Editing a nanobody against an Achromobacter biotin/lipoyl-containing protein

The target, a biotin/lipoyl-containing protein from Achromobacter, or possibly one domain of it: MDIEVVMPAIGAGTTQGKILQWLKQSGDAVKAGDILAEIETDKAVIELEALDSGVLHRIHVPAGDTEVPVGDVIATLLSEGGAAAEAASPPPAPAAVPADAPAAH

The starting binder, a nanobody: QVQLVESGGGLVQAEGSLRLSCLVSGDNFALYILGWYRQAPGKQREFVARITVRGKTSYADSVRGRFTISKDNSKKTLYLQMGSLQPEDTAVYYCRLYAYRSYWGQGTQVTVSS

Co-folded model of the target and the binder:
């Protein structure tokens, strides 16, 4: 089953971003946590991680100068395959984790 | 800061029901892909249910028809309604939030006695 991945909100007030590059192509196998793309906003450059292991089914928005509204679909990941282990090692839940940004130790 | 706090776990007899909650602090709740995972002793963490930004739900085969995932954007809360519980559903249940990477809760223990 395809999961629609949207342009994420990186922090408060972010309304759009650009996809600087895709590090995977449509049809590529991916593992949970693999870096799929680099995204730039006025707040930061972040790495878009694969939600689950599976296949990057389709890229909806190519890399470039196009501003993409937060919430618009940018890719589709096919993640239903019965695979289990990719989420096995979350970081500990520290007292404070920044909004939408990883602050893992 | 985003924090995830699970609640609603506990001890229940087989065929019983529980509802898990995951309260999410922070702004962008409606823009997250949210899910529940579980880990039984000696096993790898496994997928239970997911709800997408647009509200599409998915379930593991082992829980389909028994569990229901839902969310309330105004309360910033993710739910898992668990029915017809069996001893093999015993596990620590984790909520998961995905934006550009995943955040995980600390987990809540669910124990189903026969």
């Amino acid at each position: 089953m395809d999961i629609e991945v949207v342009m994420p909100a990186i922090g408060a007030g972010t309304t759009q971003g650009k996809i600087l590059q895709w590090l995977k192509q449509s049809g590529d196998a991916v593992k949970a946590g693999d870096i799929l793309a680099e995204i730039e906003t006025d707040k930061a450059v972040i790495e878009l991680e694969a939600l689950d292991s599976g296949v990057l089914h389709r890229i909806h928005v190519p890399a470039g100068d196009t501003e993409v509204p937060v919430g618009d679909v940018i890719a589709t990941l096919l993640s239903e395959g019965g695979a289990a282990a990719e989420a096995a090692s979350p970081p500990p839940a520290p007292a404070a984790v920044p909004a939408d940004a990883p602050a893992a130790h | 800061q985003v924090q995830l706090v699970e609640s609603g776990g506990g001890l229940v007899q087989a065929e019983g029901s529980l509802r898990l909650s995951c309260l999410v602090s922070g702004d962008n709740f409606a823009l997250y892909i949210l899910g529940w995972y579980r880990q039984a002793p000696g096993k790898q963490r496994e997928f239970v249910a997911r709800i997408t930004v647009r509200g599409k739900t998915s379930y593991a085969d082992s829980v389909r028809g028994r569990f229901t995932i839902s969310k309330d954007n105004s309360k910033k809360t993710l739910y898992l309604q668990m029915g017809s519980l069996q001893p093999e559903d015993t596990a620590v249940y984790y909520c998961r939030l995905y934006a550009y990477r995943s955040y995980w809760g600390q987990g809540t223990q669910v124990t189903v006695s026969s």

The site centres on the target strand I46 to A50 and the following loop residues L51 and D52, which meet the binder's CDR3. CDR2 lies against the target's first strand, M1 to V6, and CDR1 reaches target A9 and V70. Numbering is sequential along each chain, not by an antibody scheme. Every structure and outcome here is a computed prediction, untested by experiment. The starting binder is the current lead until a candidate improves on it.

Problem. Binder R96, in CDR3, packs on target L51, hydrogen-bonds to its backbone and forms a salt bridge with target D52. Suppose R96H is introduced. What happens to predicted binding?

Solution. It improves, and R96H joins the current lead. The pose shifts, and H96 only grazes L51, with neither polar bond. The contacts do not explain the gain, though a compact side chain may let neighbouring residues settle better.

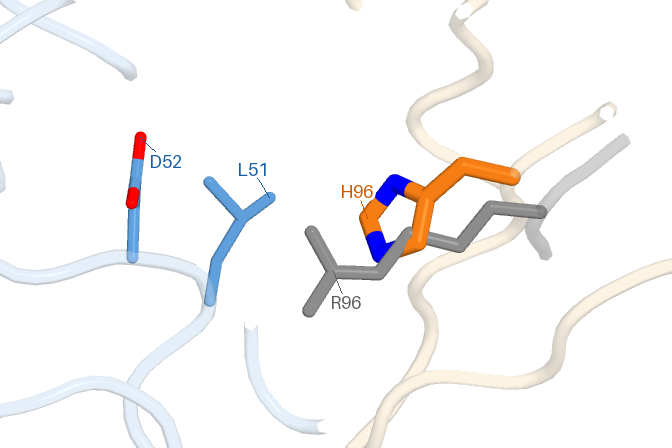
R96H near target L51 and D52, with the old side chain gray, the new one orange and target residues blue. Dashes in these pictures mark polar contacts in a single prediction; a bond that most other predictions lack is treated as absent in the text.

Problem. Binder S102, in CDR3, lightly brushes target E49 and L51. Relative to the current lead, is S102G predicted to bind more tightly or more loosely?

Solution. Far more loosely, with no reliable bound pose. Such faint contacts hardly account for this; glycine may make the loop too flexible.

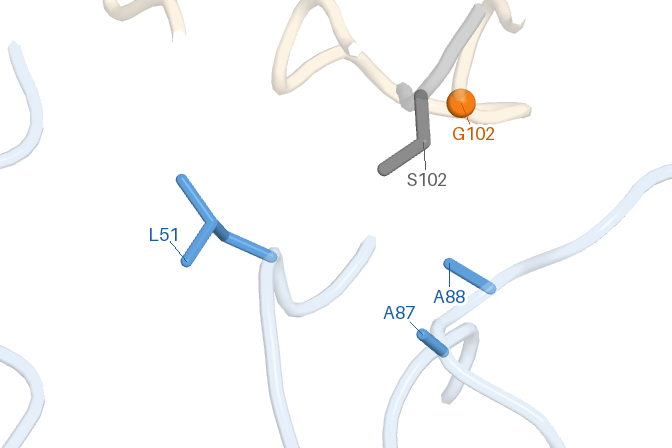
S102G overlaid on the earlier pose, with target L51, A87 and A88.

Problem. Binder L31, in CDR1, just reaches target V6, A9, V70 and G71. Is L31Y predicted to bind worse than the current lead?

Solution. No, it is about equivalent, and is not kept. Y31 rests on V70 and G71. As the pose moves, binder D27 gains target A12 while binder Q44 leaves target A85, so gains and losses may cancel.

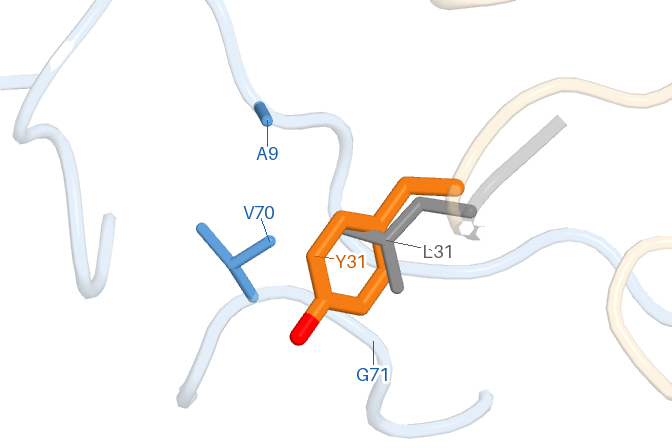
L31Y with target A9, V70 and G71.

Problem. Binder I33, in CDR1, packs against target L51. Is predicted complex formation favoured or disfavoured by I33L?

Solution. Strongly disfavoured. L33 still meets L51, but the pose shifts: binder R50 loses target I3, binder R54 loses its salt bridge to target E4, and binder Q44 leaves target A85. Leucine differs from isoleucine only in its branching, so exact shape seems to matter here.

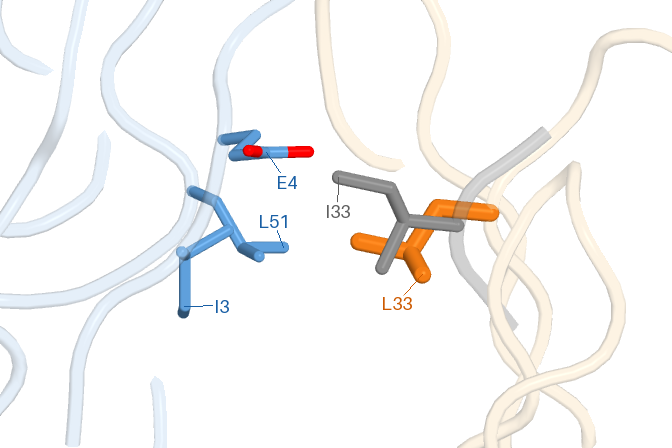
I33L with target I3, E4 and L51.

Problem. Binder R50, in CDR2, contacts target I3 and pairs with D52. In CDR3, binder Y100 lies on target P8, I46 and L48 and bonds backbone to backbone with E49, while binder Y103 has no lasting contact. Is it true that R50G/Y100A/Y103F leaves predicted binding unaffected?

Solution. No, it drops sharply, and no dependable pose emerges. Stripping two large interface side chains is a likely cause, but the edits cannot be judged separately.

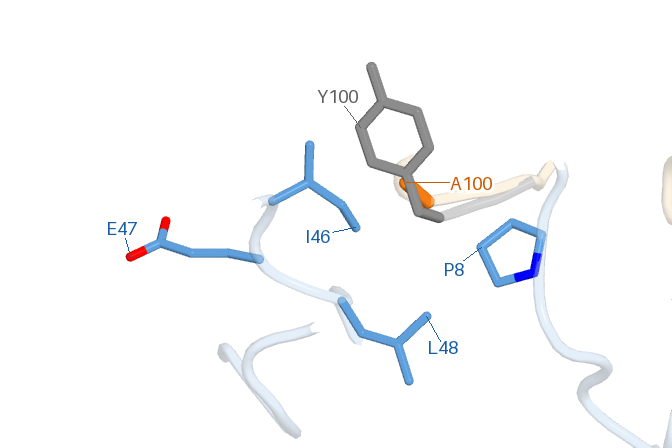
Y100A overlaid on the earlier pose, with target P8, I46, E47 and L48.

Problem. Binder S102 sits at the fringe of target E49 and L51. Is there any predicted binding benefit from S102W?

Solution. None; it is a liability. W102 packs on target A32, G33 and L51 and hydrogen-bonds to the L51 backbone, but the binder moves and its Q44 loses target A85. Fitting the bulky ring may cost more than the added contacts repay.

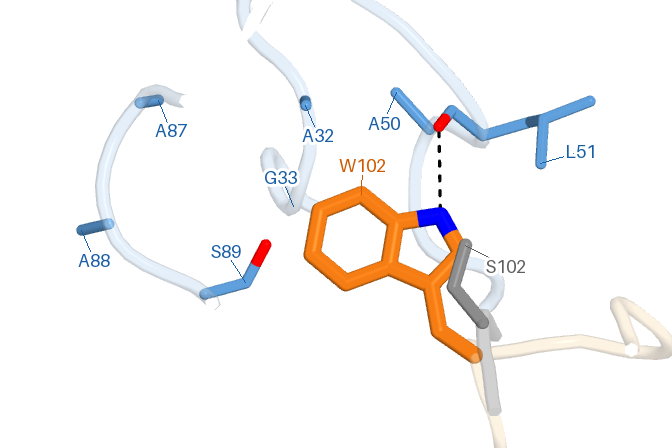
S102W with target A32, G33, A50, L51 and A87 to S89.

Problem. Suppose the same binder serine, beside target E49 and L51, takes the edit S102D. What happens to predicted binding?

Solution. It weakens greatly, leaving no trustworthy pose. Aspartate may be repelled by E49. Since glycine and tryptophan also lose, charge cannot be the whole story, and a small, neutral side chain may best preserve this loop's shape.

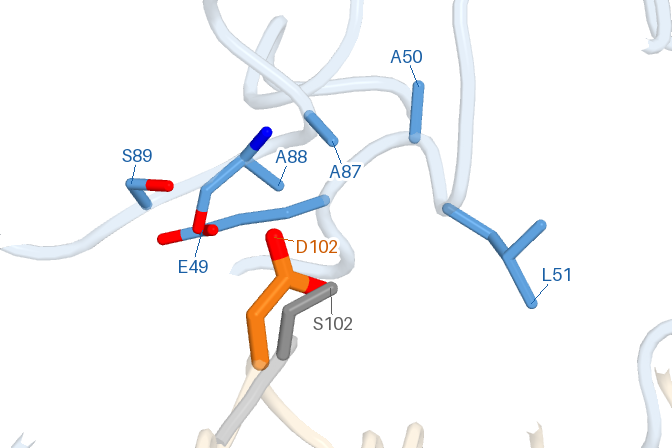
S102D overlaid on the earlier pose, with target E49 to L51 and A87 to S89.

Problem. Binder V53, in CDR2, grazes target V6. In CDR3, binder Y98 packs on target V5, E49 and L51 and hydrogen-bonds to the E49 backbone, and binder R101 leans on E49. Is V53M/Y98N/R101K predicted to be tighter or looser than the current lead?

Solution. Much looser, with no convincing pose. Asparagine cannot cover the surface that the Y98 ring does, which is a plausible reason, although the other edits may contribute.

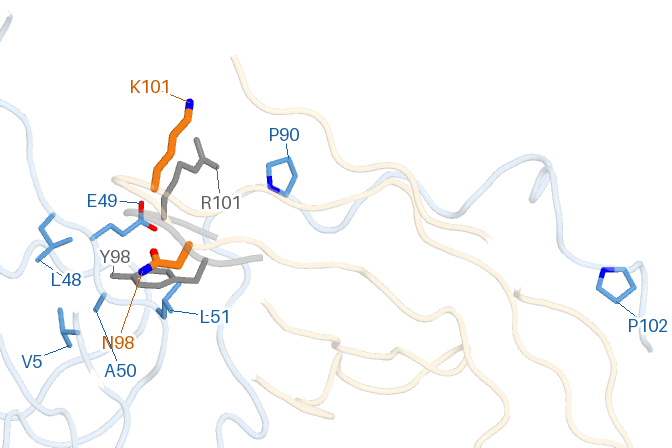
Y98N/R101K with target V5, L48 to L51, P90 and P102.

Problem. Binder A99, in CDR3, has only glancing contact with target P8 and L48. Is A99D predicted to bind worse than the current lead?

Solution. No, it is better, and the current lead becomes R96H/A99D. D99 skims the same residues, the pose shifts, and binder Q44 leaves target A85. No new contact explains the gain. Aspartate often stabilises turns, so it may help to shape CDR3.

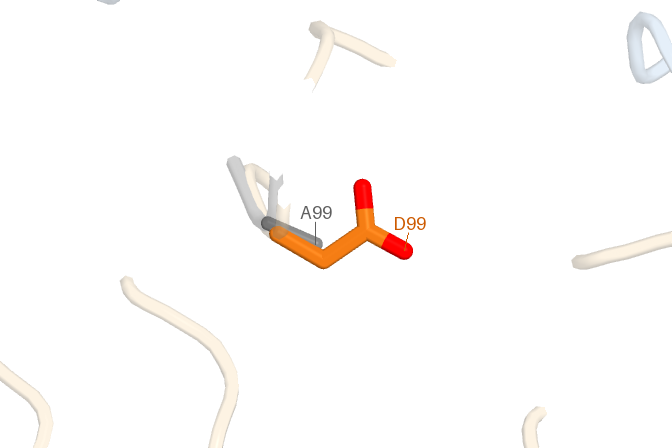
A99D, with no target residue close enough to be drawn.

Problem. Binder I33 and Y98 both press on target L51, and Y98 also packs on E49 and bonds to its backbone. Binder Y59, in CDR2, has no stable contact. Is predicted complex formation favoured or disfavoured by I33L/Y59H/Y98W?

Solution. Heavily disfavoured, and no reliable pose is found. I33L is already costly alone, so this says little about the other two edits.

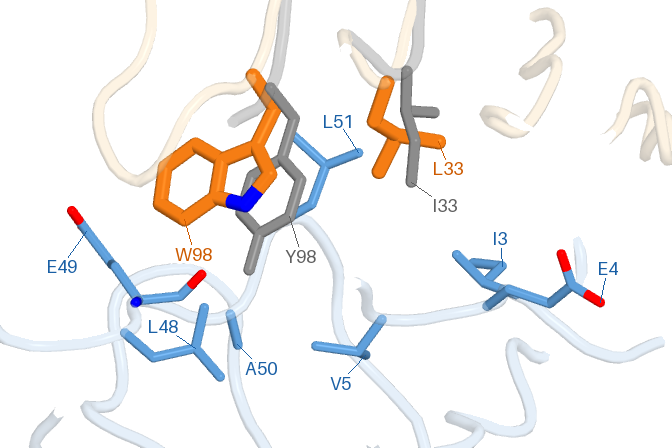
Y98W/I33L with target I3 to V5 and L48 to L51.

Problem. Binder Y98 lies across target E49 and L51, hydrogen-bonded to the E49 backbone. Is it true that Y98E leaves predicted binding unaffected?

Solution. No, it falls steeply, and the complex has no well-supported pose. Glutamate removes the ring and brings negative charge toward E49; both probably hurt.

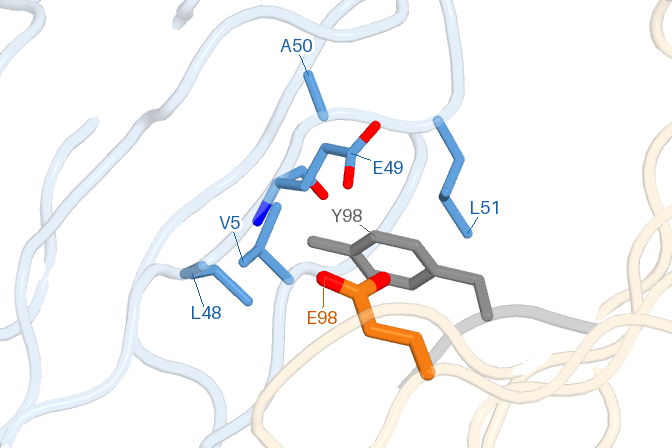
Y98E with target V5 and L48 to L51.

Problem. Binder I33 meets target L51, binder Y98 holds E49 and L51, and binder Y100 covers P8, I46 and L48 while pairing with the E49 backbone. Is there any predicted benefit from I33T/Y98S/Y100R?

Solution. None; it is a severe liability, with no credible pose. Polar or charged side chains replace much of the nonpolar packing at once, a likely cause that cannot be pinned on one edit.

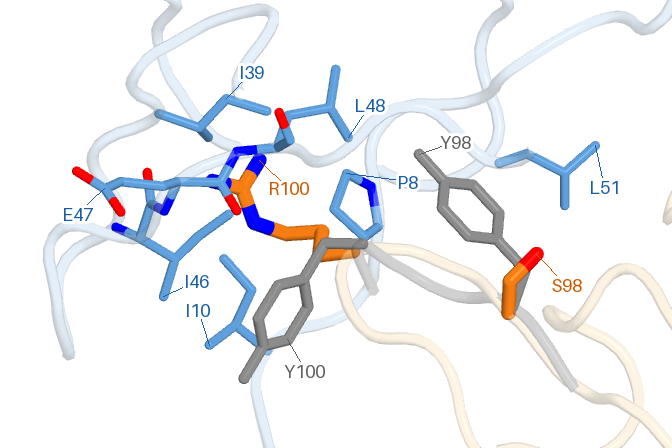
Y100R/Y98S overlaid on the earlier pose, with target P8, I10, I39, I46 to L48 and L51.

Problem. Binder I33 rests against target L51. Suppose I33K is introduced. What happens to predicted binding?

Solution. It weakens drastically, and no dependable pose remains. A long, charged lysine is presumably a poor partner for L51, especially where even leucine seems to fit badly.

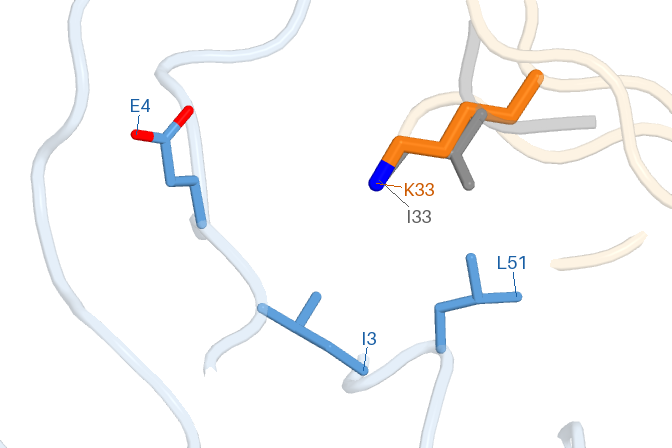
I33K with target I3, E4 and L51.

Problem. Binder Y100 sits on target P8, I46 and L48, its backbone bonded to that of E49. Relative to the current lead, is Y100F predicted to be tighter or looser?

Solution. Neither; the two are about level, and the current lead stays. In a shifted pose, F100 keeps these contacts and also reaches target I10. The ring appears to do the work on this nonpolar patch, and the backbone bond needs no hydroxyl.

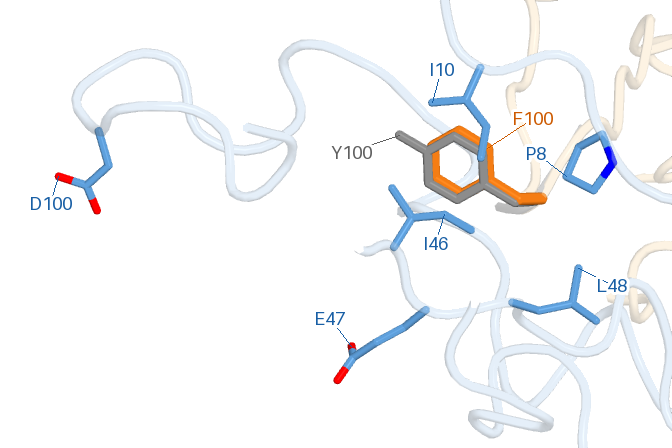
Y100F with target P8, I10, I46 to L48 and D100.

Problem. Binder Y98 packs on target E49 and L51 and hydrogen-bonds to the E49 backbone. Is Y98F predicted to bind worse than the current lead?

Solution. Yes, it is worse. F98 packs along target L48 to L51 but lacks the hydrogen bond. The pose shifts: binder L31 gains target A9, while binder R50 and S58 lose target I3 and M1. Unlike at position 100, the hydroxyl seems to help hold the binder in place.

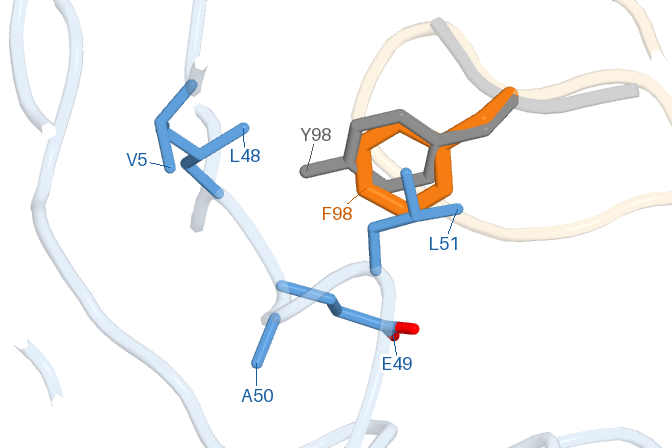
Y98F with target V5 and L48 to L51.

Problem. Binder R50 packs on target I3 and L51 and forms a salt bridge with D52. Is predicted complex formation favoured or disfavoured by R50V?

Solution. Strongly disfavoured, with no reliable pose. Valine probably lacks the reach for this packing, and it has no charge to pair with D52. That also fits the loss for the candidate containing R50G.

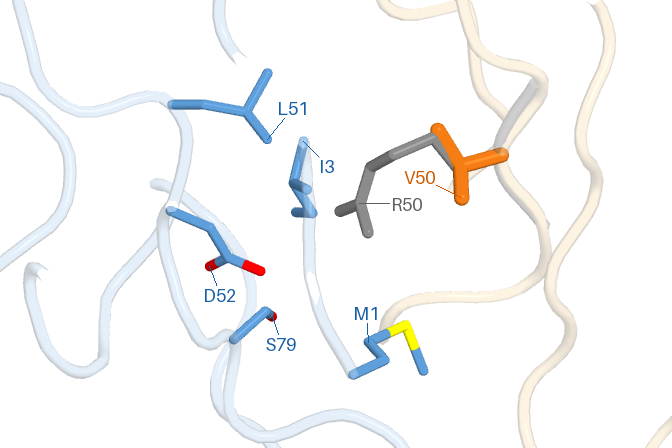
R50V overlaid on the earlier pose, with target M1, I3, L51, D52 and S79.

Problem. Binder S58, in CDR2, touches target M1, binder R101 lies against target E49, and binder Y103 has no lasting contact. Is it true that S58A/R101S/Y103F leaves predicted binding unaffected?

Solution. No, it drops. A58 keeps M1, S101 touches and hydrogen-bonds to E49, and F103 stays clear of the target. The contacts show no obvious fault. Losing positive charge near E49 may matter, but that edit is not isolated.

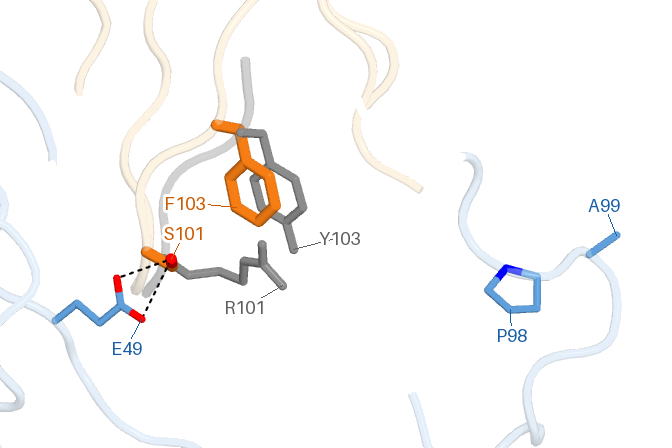
R101S/Y103F with target E49, P98 and A99.

Problem. Binder Y98 bonds to the target E49 backbone and packs on E49 and L51. Binder R101 also meets E49, and binder S102 brushes both residues. Is there any predicted benefit from Y98F/R101S/S102V?

Solution. None; it does great harm, and no trustworthy pose results. The loss exceeds that of Y98F alone, suggesting that R101S, S102V or both add to it.

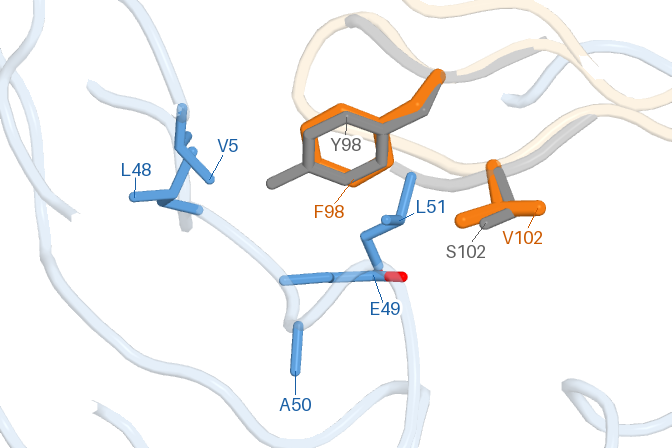
Y98F/S102V overlaid on the earlier pose, with target V5 and L48 to L51.

Problem. Binder L31 packs on target V70, while binder T57, in CDR2, and Y103 make no stable contact. Suppose L31Y/T57L/Y103W is introduced. What happens to predicted binding?

Solution. It improves, and this candidate becomes the current lead. Y31 spreads over target A9, V70 and G71, while L57 and W103 remain off the target. In the shifted pose, binder D27 meets target A12, binder N28 hydrogen-bonds to the target G11 backbone, and binder R54 reaches target V73. Broader CDR1 contact may help, but L31Y alone is neutral in an earlier lead, so no single edit earns the credit.

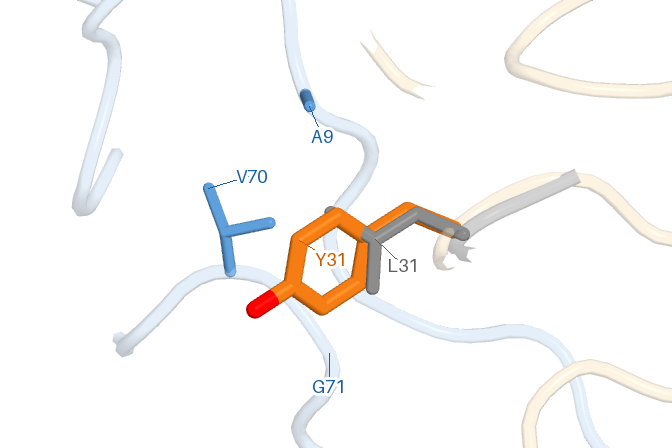
L31Y with target A9, V70 and G71.

The best design overall carries L31Y/T57L/R96H/A99D/Y103W. It is predicted to bind far better than the starting binder, with moderate confidence in its modelled interface.

Its sequence: QVQLVESGGGLVQAEGSLRLSCLVSGDNFAYYILGWYRQAPGKQREFVARITVRGKLSYADSVRGRFTISKDNSKKTLYLQMGSLQPEDTAVYYCHLYDYRSWWGQGTQVTVSS

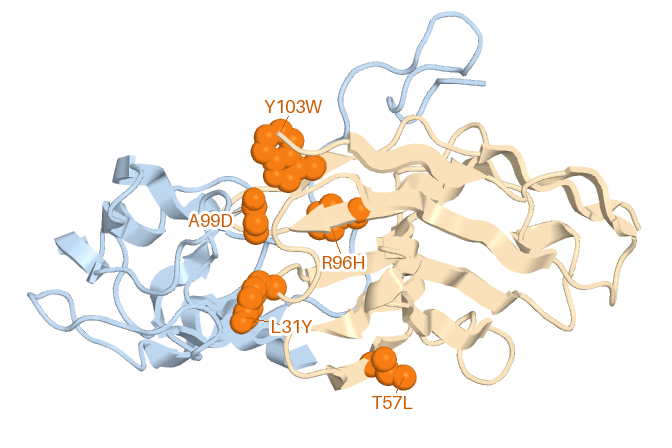
The whole final complex, with the target pale blue, the binder pale orange and side chains that differ from the start as orange spheres.

What does this target want from a binder? The predictions favour a close fit around the target stretch I46 to L51. Binder position 98 is best as tyrosine, with a ring on E49 and L51 and a hydroxyl for the E49 backbone. Position 100 suits an aromatic ring, tyrosine or phenylalanine, over target P8, I10, I46 and L48. Against L51, the predictions favour isoleucine at binder 33 and histidine over arginine at 96. They favour keeping the long arginine at binder 50, which still packs on target I3 in the best design, although its salt bridge to D52 no longer appears.

Around that core, they favour aspartate at binder 99, serine at 102 and, less certainly, arginine at 101. Tyrosine at 31 covers target A9, V70 and G71, but shows a gain only in company with L57 and W103. They disfavour reshaping or charging position 33, shortening 50, removing the ring or hydroxyl at 98, and putting glycine, bulk or negative charge at 102. Extra contacts alone are a poor guide to predicted binding: S102W adds them and loses, while R96H gives some up and wins.